Antibody side chains at the surface of a deaminase

The target is 2-iminobutanoate/2-iminopropanoate deaminase from Flavobacteriales: MKRKIINTKKSPAPIGPYNQAIYINNMLFISGQIALDPKSMKLNNKSIIDETHQVMINIKNILKESEMDFNNVVKASIFLSNMDLFKEVNNIYGSYFITGNEPARETIAVKTLPMNVNVEISIIASI

The starting antibody Fv, with its heavy (HC) and light (LC) chains each numbered sequentially, is: VH: QVQLVQSGAEVKKPGASVKVSCKAFGYTFTSYLIHWVRQAPGQGLEWVGWINPRNGQTNYAQKFQGRVTMTRDTSISTAYMELSRLRSDDTAVYYCARMDNIEFSLDIWGQGTMVTVSS VL: DIQMTQSPSSVSASVGDRVTIACRASESVGLLLNWYQQRPGKAPQLLIYAASNLASGVPSRFSGSGSGTDFTLTINSLQPEDFATYYCQQNNLKSSTFGGGTKLEIK

A model of the two together, with the target as the first chain:
Amino acid sequence: MKRKIINTKKSPAPIGPYNQAIYINNMLFISGQIALDPKSMKLNNKSIIDETHQVMINIKNILKESEMDFNNVVKASIFLSNMDLFKEVNNIYGSYFITGNEPARETIAVKTLPMNVNVEISIIASI
Amino acid sequence: QVQLVQSGAEVKKPGASVKVSCKAFGYTFTSYLIHWVRQAPGQGLEWVGWINPRNGQTNYAQKFQGRVTMTRDTSISTAYMELSRLRSDDTAVYYCARMDNIEFSLDIWGQGTMVTVSS
Amino acid sequence: DIQMTQSPSSVSASVGDRVTIACRASESVGLLLNWYQQRPGKAPQLLIYAASNLASGVPSRFSGSGSGTDFTLTINSLQPEDFATYYCQQNNLKSSTFGGGTKLEIK
């Protein structure tokens, strides 16, 4: 099965050797998203709430380009700069899913994230 | 044509219950949340809650918790909102609206159902 | 709960004028902000979704802007059919809150 490269201007352009997402075998693999504004390519990190919303919006637009929505998400990986952020990030993240239809998930704190951001989220979705 | 058609106006006494229906046409009923929103005469819009027609899951605004019950019948593509222990300040037009699951916007609205509560 | 504060509560303007309506959220809602138009005696209609995107069939004289807590609806070159009440709404799957509305009266 040939893989399909997914690219939309409504999410941040790649800034390194990766694509926004790859579609193969009815599955969509979305690169970890950080809170870059797709127009300015600057971080939207005024607050952790704003930062998390921007990450989720970037994911939404990649899902939309693939004719999917958050109900198609089967796995989410959440990377935090500090686990003290978990409650706020979790609250915002959760507001994008219907209760009981949330994806499989892991959440971990790491030493450093790209561009020294506080949250990165990677997604696997399926039809 | 995609549309939501609601039941007719109701007049109720304080303490009674009312059940408003909302029938969907022209789209897959189970694929979209149905929101309920009310508007008292001369007032703004107030969110009541939503129902997921696929599995019957609901989410109610705190103000209505314990007094509102939302249900659906998927065989006739119809959502229902029942409000109990009515009081005069429940007098309002009650709207159902379909939510776009991608954009989280209410893109199709019913025509509204006037519920009048008077002694 | 997130509160939505809308201003002004009413405005009177002439055909051809530019009108700006503000909406403020008590906490950041990201871009999850919609605008609705309600003409007298009618159900609301979606005008703008995700802060700045025009709904289908909405004239280009309408525009939305903002993110986070502060949002603006702008109507350029006001037309007689724009006499209506406008509502902002934050909406996610946990809760939804409408602003108090702005009644636009055409002189």

Every structure and binding effect here comes from a model's predictions, not from measurement.

What happens when G goes to L at LC position 30? The swap is predicted to impair binding severely. The glycine, in CDR-L1, only grazes target H53, and with leucine the model cannot place the antibody reliably. There may be too little room here for a bulky side chain. The starting design remains the baseline.

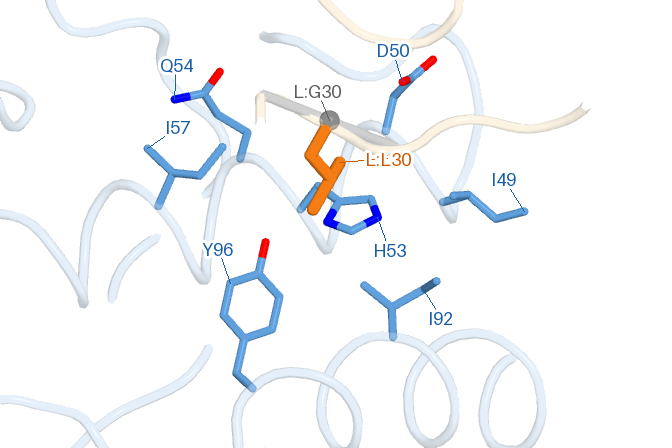
G to L at LC position 30 on the earlier pose, with the old residue gray, the new one orange, and target residues, including D50, H53 and I57, blue. In every panel, a dashed line is a polar contact in that particular model; the description keeps to bonds found in a majority of the models.

How does K to S at LC position 94 fare? By the model, this variant is far less likely to bind. The CDR-L3 lysine hydrogen-bonds to target N91 and rests against target S95. Serine is probably too short to do the same, and the binding arrangement becomes uncertain.

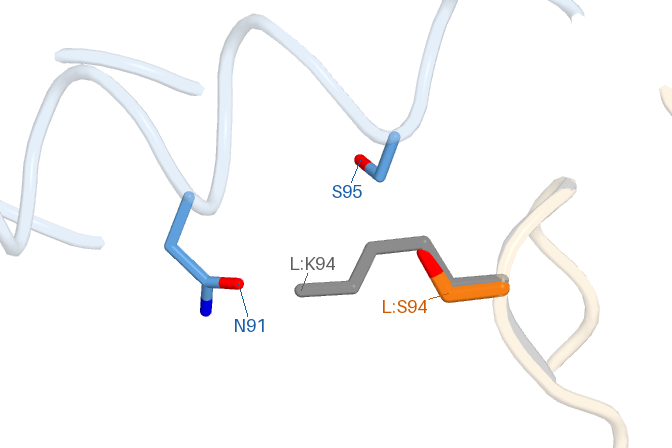
K to S at LC position 94, laid onto the earlier pose beside target N91 and S95.

Next door, what does L to W at LC position 93 do? It gives a poorer predicted binder. Leucine lies against target F97 and I98 while its backbone hydrogen-bonds to that of target S95. The large indole may be awkward to fit, though there is no dependable pose to confirm this.

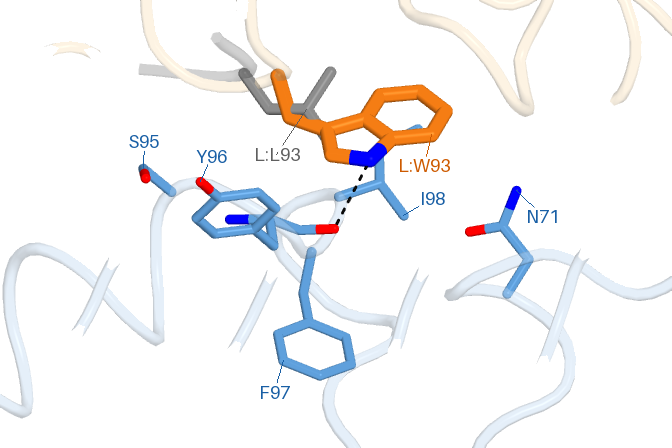
L to W at LC position 93, with target S95, F97 and I98.

What about I to D at HC position 102, in CDR-H3? This is expected to reduce affinity. Isoleucine touches target K60, K64 and D69, whereas the aspartate variant has no settled placement. The lysines might welcome an acid, but repulsion from target D69 could outweigh that attraction.

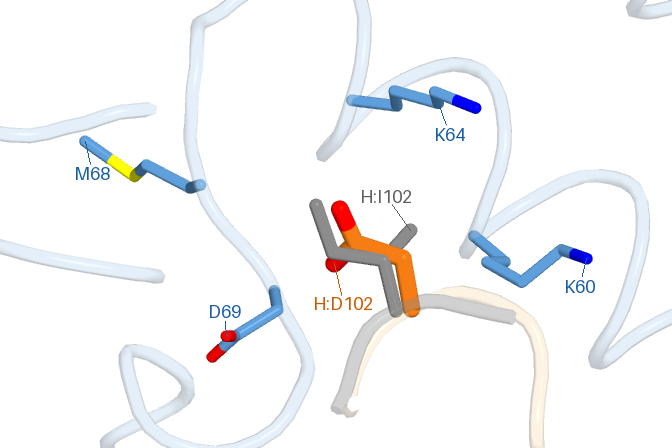
I to D at HC position 102, among target K60, K64, M68 and D69.

What follows from L to Y at LC position 93? The swap is predicted to improve binding greatly, and it enters the baseline. Tyrosine keeps leucine's contacts, lays its ring against target Y96 and hydrogen-bonds to target N71, a plausible match for a hydrophobic patch with a polar edge. Elsewhere, HC F104 gains contact with target K60 and F70, while HC Q57 stops leaning on target T99 and LC K94 loses its bond to target N91.

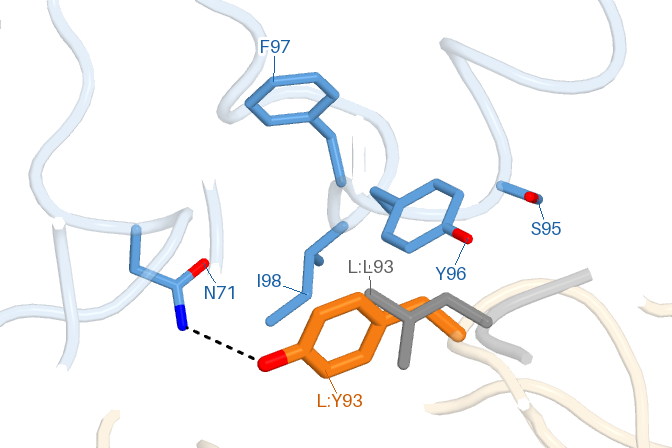
L to Y at LC position 93, with target N71 and S95 through I98.

How does the model judge E to A at HC position 103? It predicts a strongly deleterious effect. This CDR-H3 glutamate forms salt bridges with target K60 and K64. Alanine offers neither charge nor reach, and no reliable pose remains, suggesting that the pairing anchors the loop.

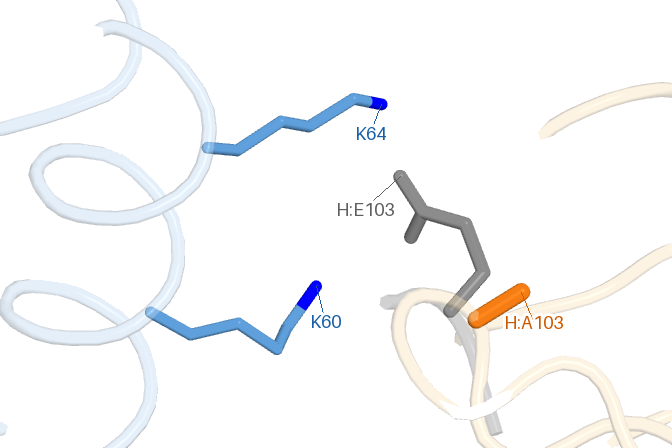
E to A at HC position 103, facing target K60 and K64.

What comes of S to N at LC position 28, in CDR-L1? The result is a much poorer predicted binder. Like serine, asparagine touches target I49 and hydrogen-bonds to target D50. HC F104 loses contact with target K60, but the contacts do not explain so large a drop.

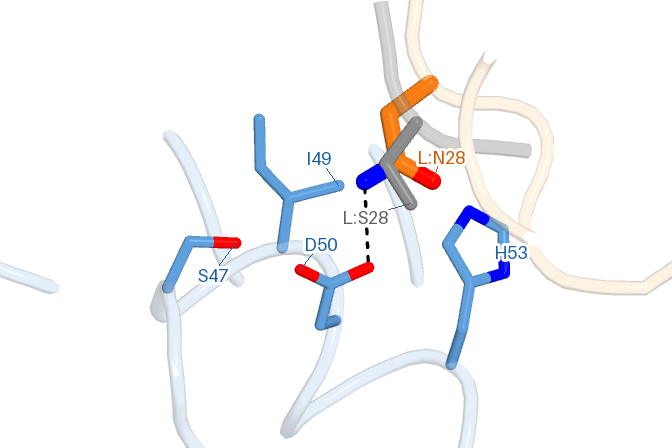
S to N at LC position 28, near target I49, D50 and H53.

And Y to F at LC position 93? This swap is predicted to impair binding. Phenylalanine retains the backbone bond and the contacts with target Y96, F97 and I98, but has no hydroxyl for target N71. HC F104 also slips off target K60. A ring here may sit best when its tip has a polar partner.

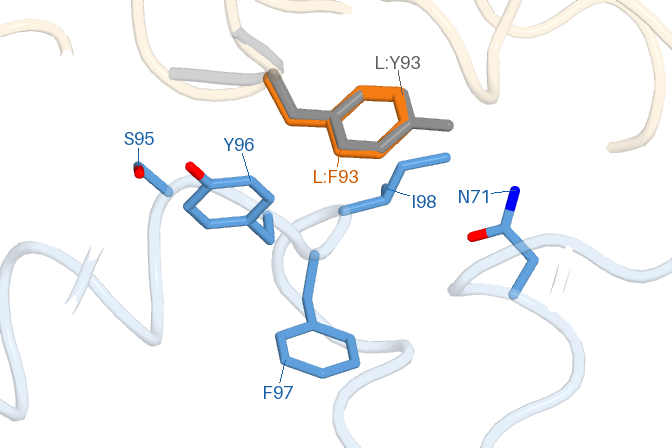
Y to F at LC position 93, beside target N71, Y96, F97 and I98.

Where does F to I at HC position 104 lead? Affinity is expected to fall sharply. The CDR-H3 phenylalanine nestles against target K60, F70 and Y96. Shorter, branched isoleucine probably cannot span that surface, and the model no longer positions the antibody with confidence.

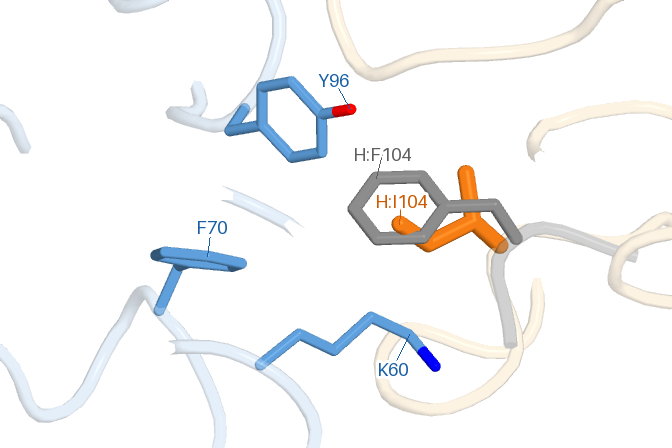
F to I at HC position 104, with target K60, F70 and Y96.

In CDR-L2, what does N to D at LC position 53 do? It is expected to enhance affinity, and the baseline takes it on. Asparagine has no consistent partner, whereas the similarly sized aspartate forms a salt bridge with target K10, the likely source of the gain. Meanwhile HC N101 comes against target D69, and LC S28 loses touch with target I49.

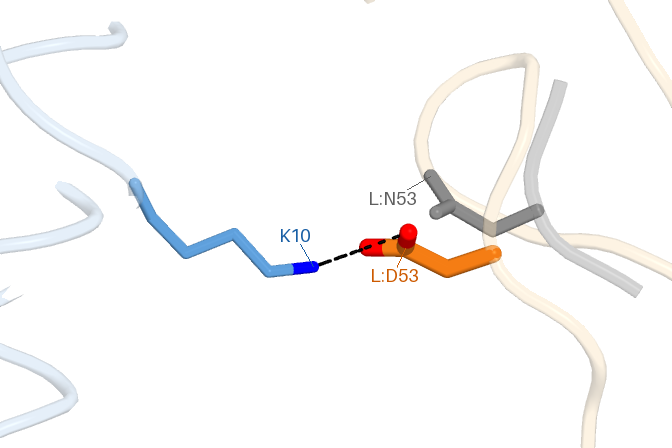
N to D at LC position 53, with target K10.

How about N to Y at HC position 52, in CDR-H2? The swap is predicted to be neutral and is not kept. Asparagine only brushes target I98, while tyrosine lies against it. Added contact evidently need not make a better predicted binder.

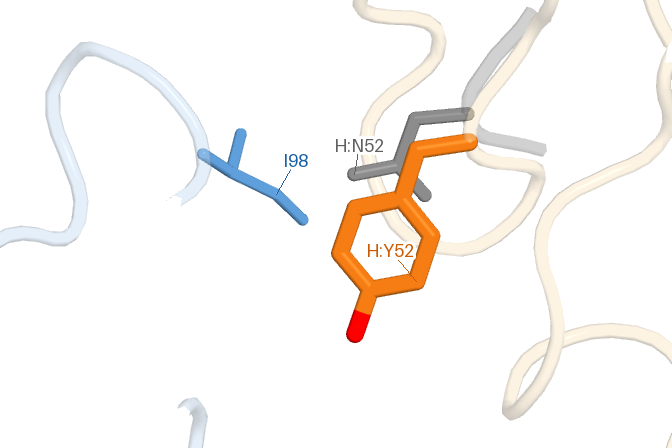
N to Y at HC position 52, next to target I98.

What is the effect of N to D at HC position 55? By the model, the variant is about as likely to bind, so the baseline stands. Neither residue at this CDR-H2 site holds a contact with the target, which presumably leaves the new charge with nothing to contribute.

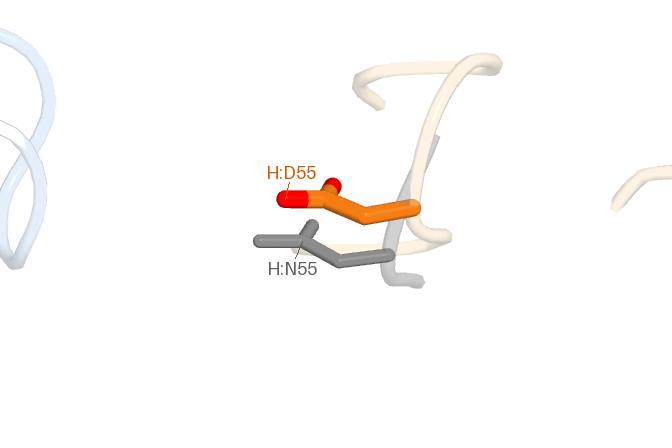
N to D at HC position 55, with no target residue close enough to draw.

How does a trial of I to Q at HC position 102 turn out? It yields a better predicted binder, which becomes the baseline. Isoleucine at this stage rests only on target K64. Glutamine keeps that contact and adds a hydrogen bond to the backbone of target M68. Being longer than aspartate and uncharged, it may supply polarity without repelling target D69.

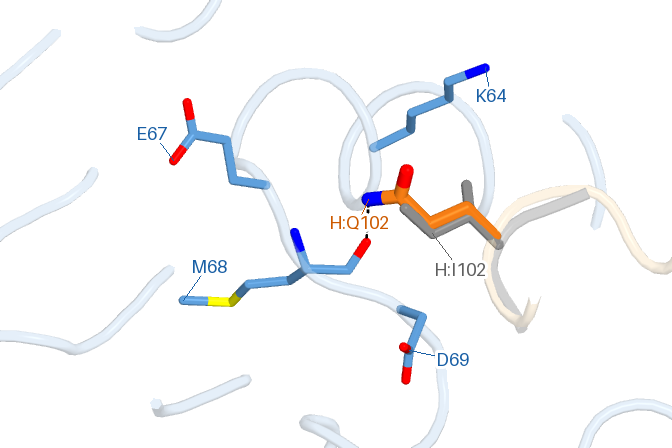
I to Q at HC position 102, with target K64, E67, M68 and D69.

What if K goes to V at LC position 94? The swap is predicted to be highly deleterious. In the current baseline, lysine lies along target S95 and hydrogen-bonds to target T99. With valine the antibody sits differently, and this residue meets target I49 instead. Together with the serine trial, this suggests that the site needs lysine's reach, its charged tip, or both.

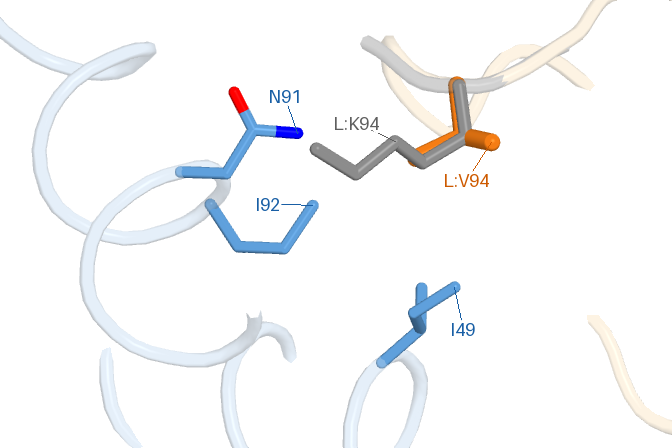
K to V at LC position 94, with the old binder laid onto the new pose near target I49, N91 and I92.

What does S to L at LC position 28 bring? The design is less likely to bind, by the model. Serine now hydrogen-bonds to target D50 and, through its backbone, to target H53. Leucine touches target I49 and D50 but makes neither bond. Since asparagine also falls short, small size may matter here as well as polarity.

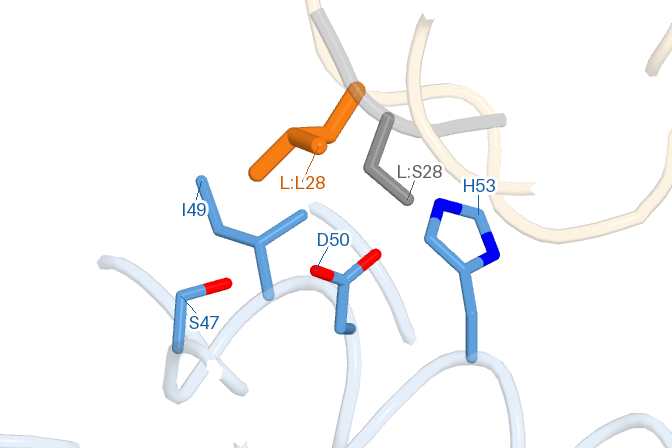
S to L at LC position 28, near target I49, D50 and H53.

How does Y to W at LC position 93 compare? It is expected to reduce affinity. Tryptophan keeps the bond to target S95 and the hydrophobic contacts, but trades the bond to target N71 for one to the backbone of target Y96. HC N101 also parts from target D69. As in the earlier tryptophan trial, bulk may be the difficulty.

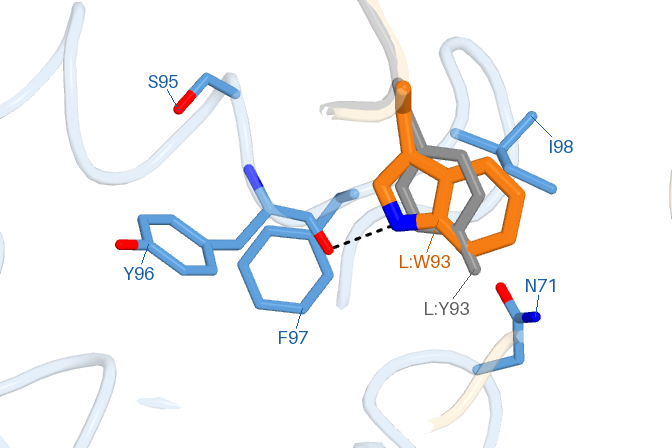
Y to W at LC position 93, with target N71 and S95 through I98.

And what of Y to M at LC position 93? The prediction is neutral, and tyrosine stays. Methionine preserves the backbone bond to target S95 and the contacts with target Y96, F97 and I98, while HC W50 gains contact with target I98. The bond to target N71 is gone, so it appears dispensable when a flexible side chain fills the site.

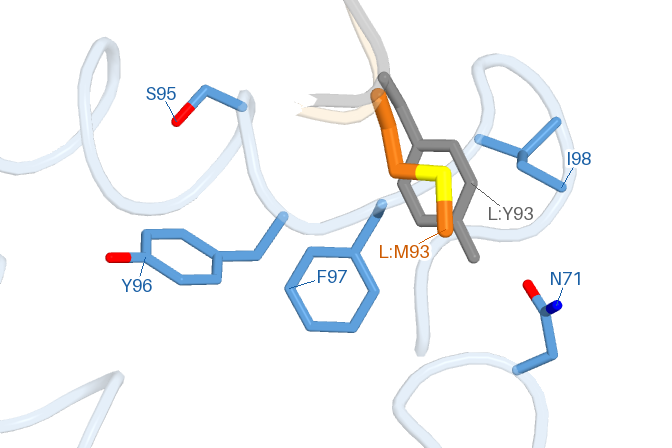
Y to M at LC position 93, beside target N71, Y96, F97 and I98.

The top-ranked design carries LC Y93, LC D53 and HC Q102, and is a far better predicted binder than the start, with a confidently modelled interface: VH: QVQLVQSGAEVKKPGASVKVSCKAFGYTFTSYLIHWVRQAPGQGLEWVGWINPRNGQTNYAQKFQGRVTMTRDTSISTAYMELSRLRSDDTAVYYCARMDNQEFSLDIWGQGTMVTVSS VL: DIQMTQSPSSVSASVGDRVTIACRASESVGLLLNWYQQRPGKAPQLLIYAASDLASGVPSRFSGSGSGTDFTLTINSLQPEDFATYYCQQNNYKSSTFGGGTKLEIK

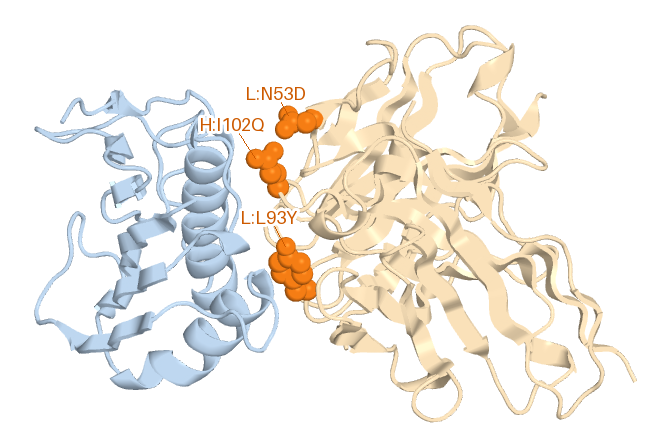
The whole final complex, with the target pale blue, the binder pale orange and the side chains that differ from the start as orange spheres.

The predictions favor a binder that covers the target's hydrophobic surface around Y96 and pairs acids with its lysines. The cover comes from aromatic HC F104 and from tyrosine or methionine at LC position 93, with LC L31 and L32 resting on target I57. The acids are HC E103, facing target K60 and K64, and LC D53, facing target K10. Around them, the model prefers a long neutral amide at HC position 102, lysine at LC position 94, and the small S28 and G30 in the LC.

The same predictions argue against enlarging LC positions 28 and 30, shortening LC K94, removing the charge of HC E103 or the ring of HC F104, and placing aspartate at HC position 102. At LC position 93, leucine, phenylalanine and tryptophan all trail tyrosine. Tyrosine at HC position 52 and an unpartnered acid at HC position 55 offer no predicted gain.